User: The target is a C-type lectin domain-containing protein from Mytilus: MKPVFLTLFLVMTVDSVHSTCPFGWIRYDSSCYLFHRSPATWIDSSNYCRSRGAHLATVQSDSEKDFINGMIQNMPGQYWLDGVDDAAEGIWEWASTGEKISNNLWYPGEPNRSSPLEDCMDTSTYYNGLWNDEECNYDHYSICEKPH

The starting binder is a nanobody, numbered sequentially along its chain: EVQLVESGGGVVQPGGSLRLSCAASGFTISKYIMYWYRQAAGIERELIAYIDRDGSTGYVDSVKGRFTISRDNSENTMYLQMNSLRAEDTGLYYCARPFLSSSVVFKDEKYMGHWGQGTLVTVSS

This is the structural model for those sequences.
């Protein structure tokens, strides 16, 4: 009688990363989003997202804006986004990369601040997910984004 | 994309000198207050020096008179000249850019949005 050794071949099946977001995060398109409802300044919100391996949301398309608006309609409030203003030149950049913002999803009439102070980007149900400029030291909720 | 690349670290004897460089790309270095931090093993990063947009500088007491921060705007590069080095100067040296272009000197690292990878300075015999 010859022993038959069953060789256990461990087949690691890795599901596509596009279907996986951490607990409490919501998948949309190629990203995972966290709607963090703990008010904080823009700086503290940005660092919170970074501690989760993410950044504040970079809202770059109408479809992304509409997704965010749909979510915040159910969770009203003001939410920090990743945009910051270079007060010296009035040029907006995505803070996570320092890249200049090339698209335009500003709420009509925004940005409207003429202050020499730096401004930060937010949105709310009033803005329907479109961009607004706001003083960076206010306490808002935040939206974190990372690749899925 | 904003990038910061430190260089010039190495091994040096006590009393020696090193010059660190921080090459910046993706932004104009003179539009921000720029910072040098260091991190010794087992402790948090600490601010050691800054250079403001107008070229004015500041130092922590432990490095005053020994370290000199400077900037070359045409090369988009910041420097740290370190003289009279001591064993306690051993550590990983970082340059940093804040999130915001502000007139306020930030001493808390939470205000720093962009970091280099660091350059190691070892002061030993």
């Amino acid at each position: 009688m010859k022993p038959v050794f069953l060789t256990l071949f461990l087949v690691m099946t890795v599901d596509s990363v596009h279907s996986t977001c951490p607990f409490g995060w919501i998948r949309y398109d190629s990203s995972c989003y966290l709607f963090h409802r703990s008010p904080a300044t823009w700086i503290d919100s940005s660092n919170y997202c970074r501690s989760r391996g993410a950044h504040l949301a970079t809202v770059q398309s109408d479809s992304e804006k509409d997704f965010i608006n749909g979510m915040i309609q159910n969770m009203p409030g003001q939410y920090w986004l990743d945009g910051v203003d270079d007060a010296a030149e009035g040029i907006w950049e995505w803070a996570s990369t320092g890249e200049k913002i090339s698209n335009n999803l500003w709420y009509p009439g925004e940005p409207n601040r003429s202050s020499p102070l730096e401004d930060c980007m937010d949105t709310s149900t009033y803005y329907n997910g479109l961009w607004n400029d706001e003083e960076c030291n206010y306490d808002h909720y935040s939206i974190c984004e990372k690749p899925h | 994309e904003v990038q910061l690349v430190e260089s010039g670290g190495g091994v040096v004897q006590p009393g020696g000198s090193l010059r660190l460089s921080c090459a910046a790309s993706g932004f104009t270095i003179s539009k921000y207050i720029m910072y040098w931090y260091r991190q010794a093993a087992g402790i948090e990063r600490e601010l050691i020096a800054y250079i403001d947009r107008d070229g004015s500088t500041g130092y922590v007491d432990s490095v005053k008179g020994r370290f000199t921060i400077s900037r070359d705007n045409s090369e988009n590069t910041m420097y740290l000249q370190m003289n009279s080095l001591r064993a306690e100067d051993t550590g990983l040296y970082y340059c940093a850019r804040p999130f915001l272009s502000s007139s306020v000197v930030f001493k808390d690292e939470k205000y720093m949005g962009h970091w280099g990878q660091g350059t190691l300075v070892t002061v030993s015999s």

Every structure and every effect on binding here comes from computation, not experiment. What does the binder substitution H114N do?

Reply: Its predicted effect is strongly negative. H114, in CDR3, hydrogen-bonds to the backbone of target A95, and with asparagine the nanobody has no reliable placement on the target. The shorter side chain may be unable to reach that backbone. The starting sequence remains the template, the best design so far, on which substitutions are made.

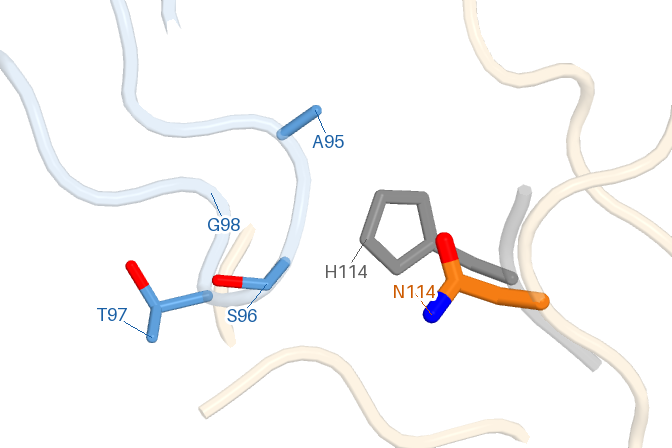
H114N beside target A95, S96 and T97, with the old side chain gray, the new one orange and target residues blue. The close-ups each come from a single predicted structure, whose polar contacts are dashed; the discussion ignores those that don't recur across predictions.

User: What about L100V, also in CDR3?

Reply: L100V has a large negative predicted effect and is not kept. The leucine rests against target V84, E118 and C136, whereas the valine design yields no trustworthy complex. Valine is also hydrophobic, but it is shorter and branches nearer the backbone, so it probably fills this patch poorly.

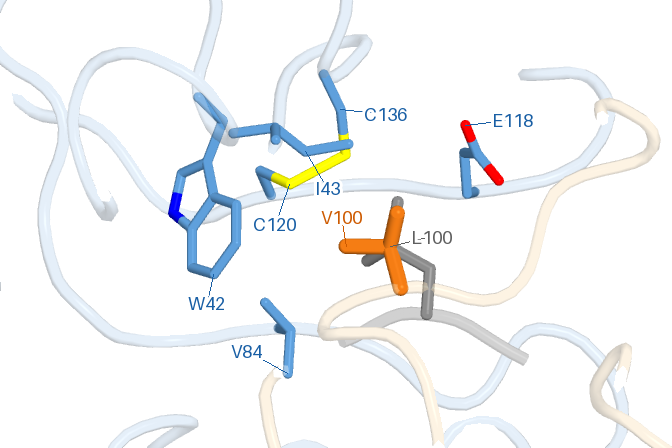
L100V among target residues including V84, E118 and C136.

User: How does F99L/G113E fare?

Reply: The predicted effect is strongly negative. In CDR3, F99 lies against target W42, I43, S46 and R50, while the G113 backbone hydrogen-bonds to that same arginine. With both replaced, the binding arrangement becomes uncertain. Leucine offers less surface than the ring, and glutamate restricts the backbone more than glycine, so either could be responsible. The template stays.

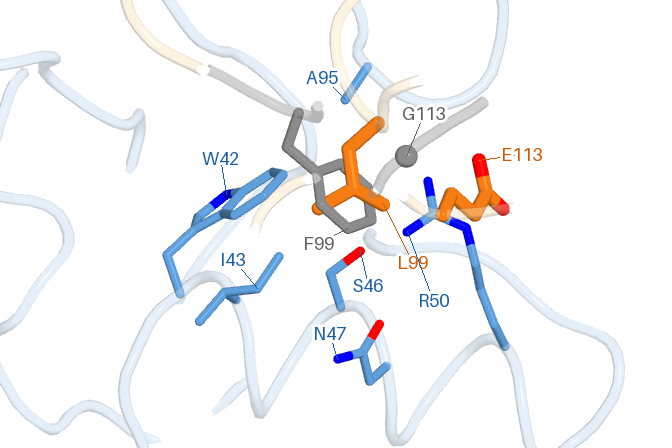
F99L/G113E with target W42, I43, S46 and R50.

User: And L100F?

Reply: Here the predicted effect is positive. Phenylalanine keeps leucine's contacts with target V84, E118 and C136 and also reaches I43 and C120, suggesting that the larger ring covers this mostly nonpolar patch better. Other contacts shift too: binder F99 trades target S46 for A95, the binder M112 backbone gains a hydrogen bond to target R50, and the binder S102 backbone loses its bond to target E118. This design becomes the template.

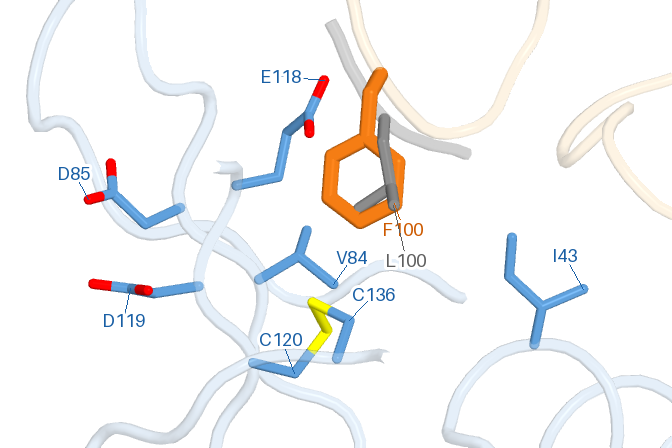
L100F with target I43, V84, E118, C120 and C136.

User: What happens with F100D/S101E?

Reply: The pair is strongly negative for predicted binding. In the template, F100 covers the nonpolar patch and the S101 backbone hydrogen-bonds to target D86; the new design cannot be placed with confidence. It removes the ring and puts acidic side chains near target D86 and E118, so lost packing and charge repulsion are both plausible causes. Neither substitution is kept.

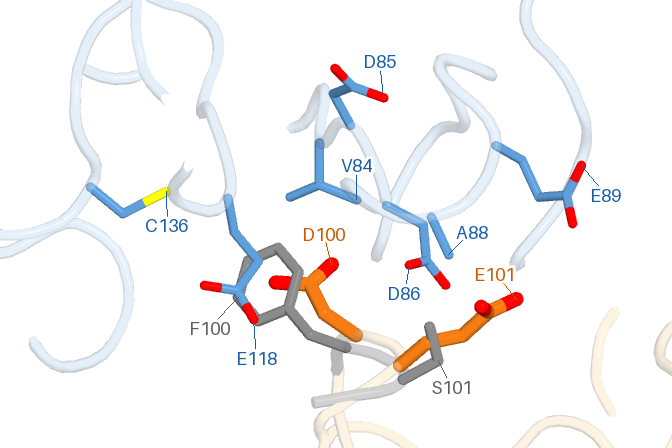
F100D/S101E laid onto the template's pose, near target V84, D86 and E118.

User: What does K110P do?

Reply: Its predicted effect is large and negative. K110, in CDR3, leans on target I43, forms a salt bridge with D44 and hydrogen-bonds through its backbone to N47. Proline retains only the backbone bond. Binder S102 gains a hydrogen bond to target E118, but this apparently cannot offset losing the lysine's charge and packing, and proline may also strain the loop. K110 stays.

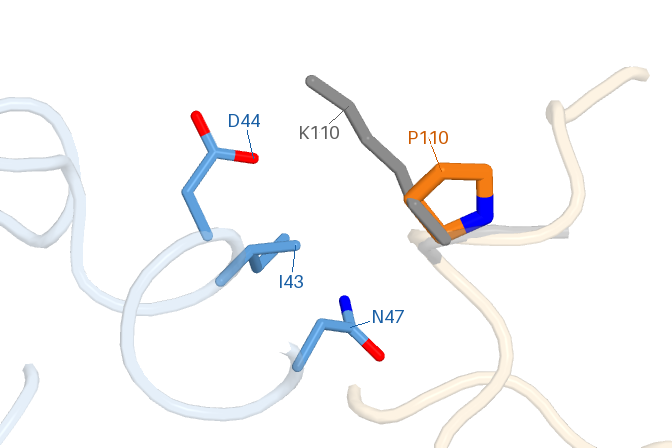
K110P next to target I43, D44 and N47.

User: How about F99L/F100I?

Reply: The predicted effect is strongly negative, leaving the template unchanged. Binder F99 contacts target W42, I43, R50 and A95, and binder F100 covers the neighboring patch around target C120 and C136. Without the rings, no dependable complex emerges. Smaller aliphatic side chains may leave these surfaces underfilled, though the design cannot show which loss matters more.

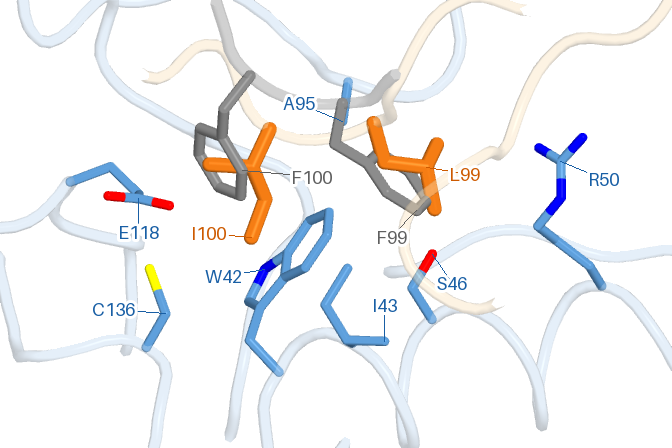
F99L/F100I with target W42, I43, R50, E118 and C136.

User: And Y111M?

Reply: Y111M has a negative predicted effect and is dropped. At this CDR3 position, tyrosine and methionine both sit against target I43, so the contacts alone do not explain the difference. A flat, rigid ring may simply fit there better than a flexible chain.

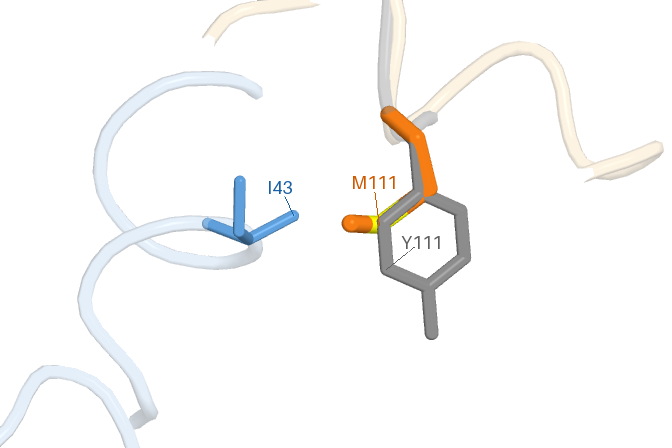
Y111M beside target I43.

User: What comes of K31R/F106Y?

Reply: Together they have a positive predicted effect. In CDR1, the template's K31 only grazes target E89, while arginine lies against it and forms a salt bridge. Binder position 106, in CDR3, makes no consistent target contact with either ring. The salt bridge could contribute, but neither substitution is isolated. Both enter the template.

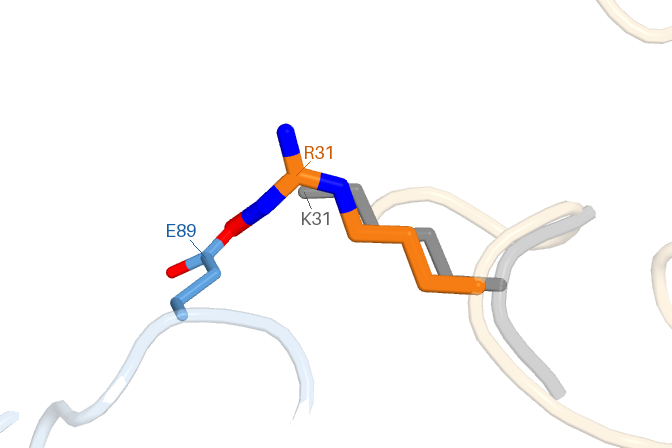
K31R beside target E89.

User: What does R31N do to that template?

Reply: The predicted effect is about neutral. Asparagine gives up the packing and salt bridge with target E89 and settles against A88 instead. Either the new contact compensates or the bridge is worth little, as is common for charge pairs exposed to water. The template keeps R31.

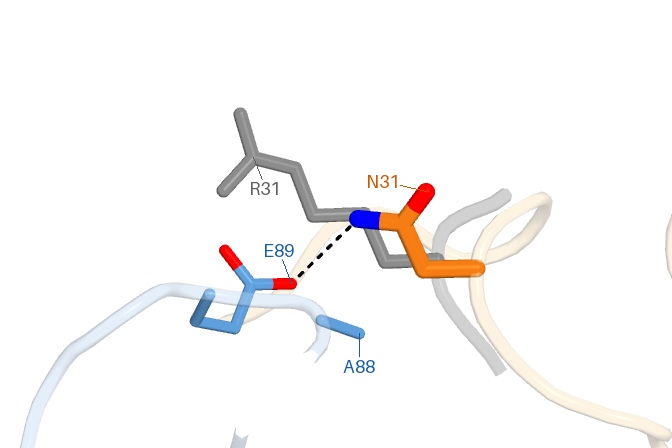
R31N with target A88 and E89.

User: And R31K/F100I?

Reply: This design's predicted effect is negative. Lysine preserves the packing and salt bridge with target E89. Isoleucine still meets target V84, E118 and C136, but misses W42, I43 and C120, which F100 reaches in this template. Binder S101 and M112 also lose hydrogen bonds to target D86 and R50, although binder R97 gains a salt bridge to target E93 and binder F99 picks up target S46. Reduced coverage at position 100 seems the likelier cause, though it is not tested alone. The template stands.

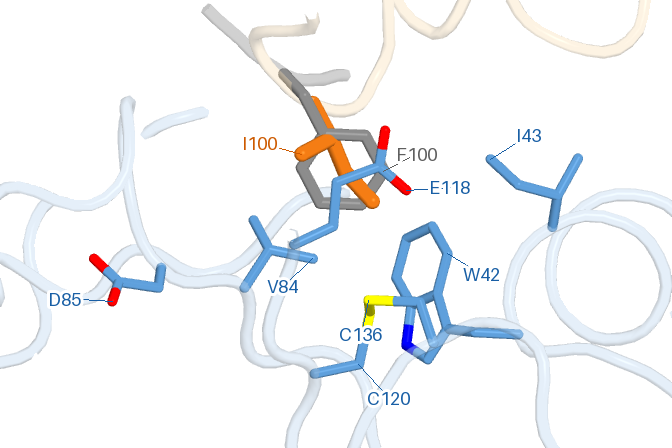
F100I with target W42, I43, V84, E118, C120 and C136.

User: What about K110V/Y111V?

Reply: The predicted effect is strongly negative. Binder V111 still touches target I43, but V110 holds none of the lysine's contacts with target I43, D44 and N47. Binder F99 also loses target R50, and binder F100 loses target W42. As with K110P, removing the long, positive side chain may be costly, though losing the tyrosine could add to it. Neither valine is kept.

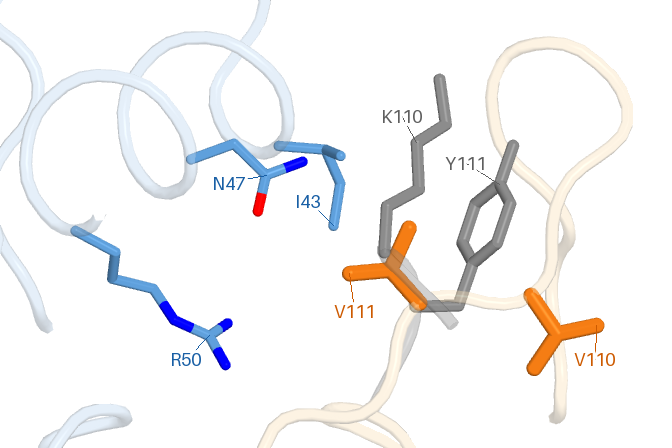
K110V/Y111V near target I43, N47 and R50, with the old binder laid onto the new pose.

User: How does Y32R/D52S fare?

Reply: Its predicted effect is positive. Y32, in CDR1, only brushes target D86 and E93, whereas arginine forms salt bridges with both. Binder position 52, in CDR2, has no stable target contact before or after. Elsewhere, binder R97 gains a salt bridge to target E93, S101 packs against target D86, and H114 bonds to the target S96 backbone, while F100 and H114 lose packing with target V84 and T97, respectively.

Arginine's fit to this acidic patch is a plausible explanation, but removing the binder's aspartate may also help against an acidic target. Both substitutions are carried forward.

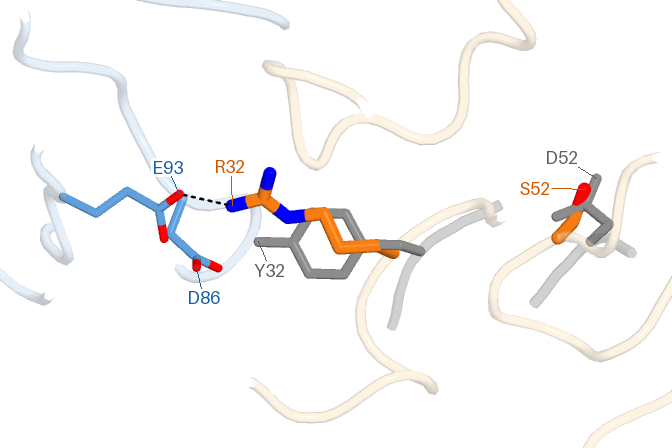
Y32R/D52S with target D86 and E93.

User: What does V104N do?

Reply: V104N has a large negative predicted effect. Neither residue at this CDR3 position touches the target consistently, so the contacts offer no explanation. Valine might support the loop's shape, but that is conjecture. The template retains it.

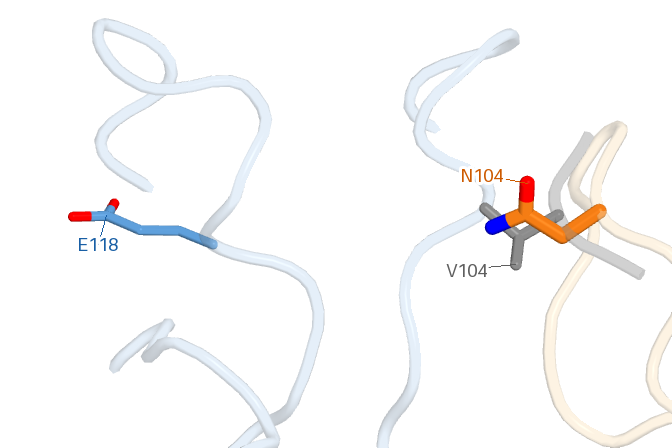
V104N shown with target E118.

User: And R31P/F100Y?

Reply: For this pair, the predicted effect is strongly negative. Binder R31 now only skims target A88, and proline skims A88 and E89. Tyrosine keeps phenylalanine's partners and adds target V84, yet binder F99, S101 and M112 lose their respective contacts with target A95, D86 and R50. The added hydroxyl may displace CDR3, or proline may distort CDR1; the design cannot separate these. The template is unchanged.

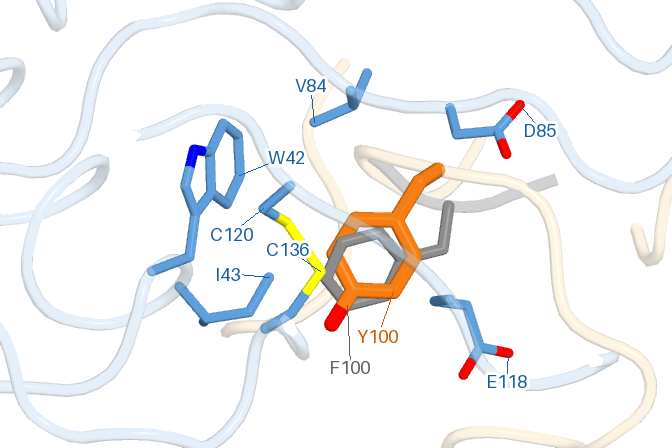
F100Y with target W42, I43, V84, E118, C120 and C136.

User: What happens with F99L/M112Y?

Reply: The predicted effect is large and negative, so neither is adopted. In the template, F99 nestles against target W42, I43, R50 and A95, and the M112 backbone hydrogen-bonds to target R50. The new design has no convincing bound position. Every design containing F99L shares that result, which suggests the ring matters, although each also carries another substitution.

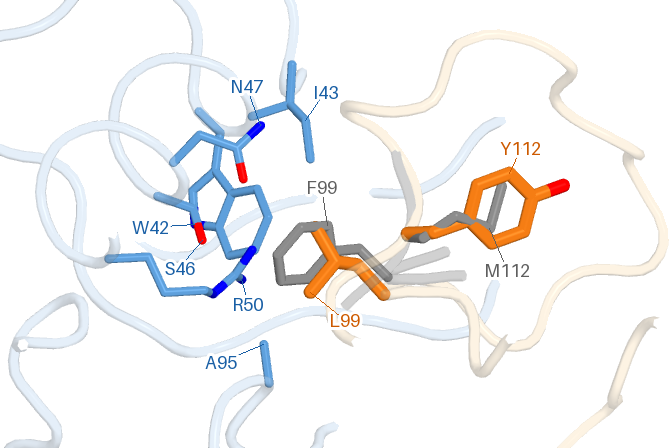
F99L/M112Y with target W42, I43, R50 and A95.

User: How about S101G/Y111N?

Reply: S101G/Y111N is strongly negative in its predicted effect. Binder S101 rests on target D86, while glycine makes only glancing contact with D86 and A88. Likewise, binder N111 hardly reaches target I43, where the tyrosine packs. Binder F100 regains target V84, apparently without compensating. Thinner packing and a more flexible loop could both contribute. The template stays as it is.

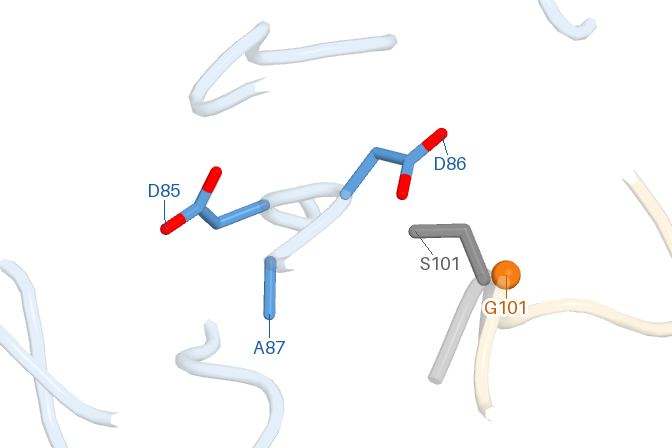
S101G near target D85, D86 and A87.

User: And R97Y?

Reply: It has a strongly negative predicted effect and is not kept. R97, at the start of CDR3, forms a salt bridge with target E93, while tyrosine finds no lasting target contact. Binder R32 also loses its bridge to target D86, which pairs with binder R53 instead, and F100 regains target V84. Losing the positive charge probably upsets the network around this acidic patch.

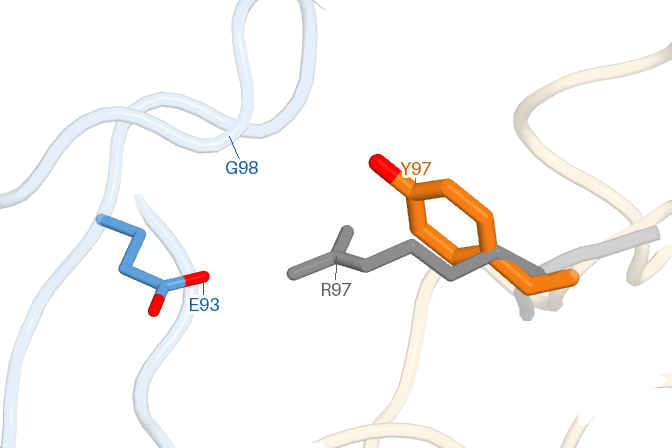
R97Y with target E93 and G98.

User: Which design is best overall?

Reply: The template carrying K31R/Y32R/D52S/L100F/F106Y is best, with a large positive predicted effect relative to the start and a confidently modelled interface. Its sequence is: EVQLVESGGGVVQPGGSLRLSCAASGFTISRRIMYWYRQAAGIERELIAYISRDGSTGYVDSVKGRFTISRDNSENTMYLQMNSLRAEDTGLYYCARPFFSSSVVYKDEKYMGHWGQGTLVTVSS

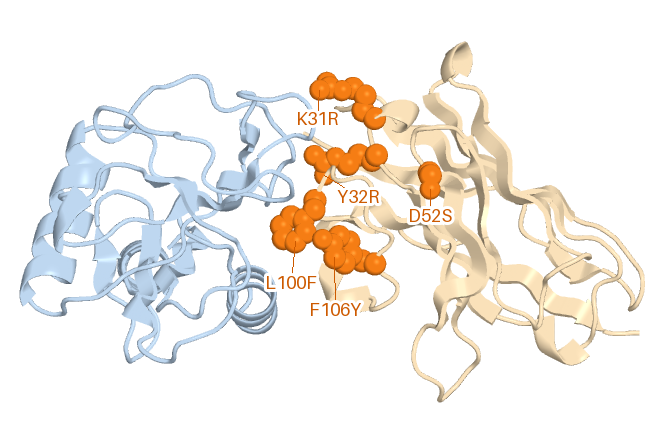
The whole final complex, with the target pale blue, the binder pale orange and side chains that differ from the start as orange spheres.

User: What does this target want from a binder?

Reply: The predictions favor aromatic packing by CDR3, flanked by positive charges. Binder F99 covers target W42, I43, R50 and A95, binder F100 extends to target E118, C120 and C136, and binder Y111 adds to the packing on target I43. Single substitutions support phenylalanine over leucine or valine at 100, and tyrosine over methionine at 111.

For charge, they favor binder K110 facing target D44 and binder R97 facing target E93. Binder R32, bridging target D86 and E93, fits that pattern, though its gain is shared with D52S. A positive charge at binder position 31 appears dispensable.

Hydrogen bonds complete the modelled interface. Binder H114 reaches the backbone of target A95 and S96, the backbones of binder M112 and G113 hold target R50, binder S102 and Y106 meet target E118, and the framework's V2 pairs backbone to backbone with target T97.

The predictions argue against shrinking the binder's rings at 99, 100 and 111, removing the charge at 97 or 110, making 100 and 101 acidic together, or putting asparagine at 114. They also favor keeping binder V104, even though it has no steady contact with the target.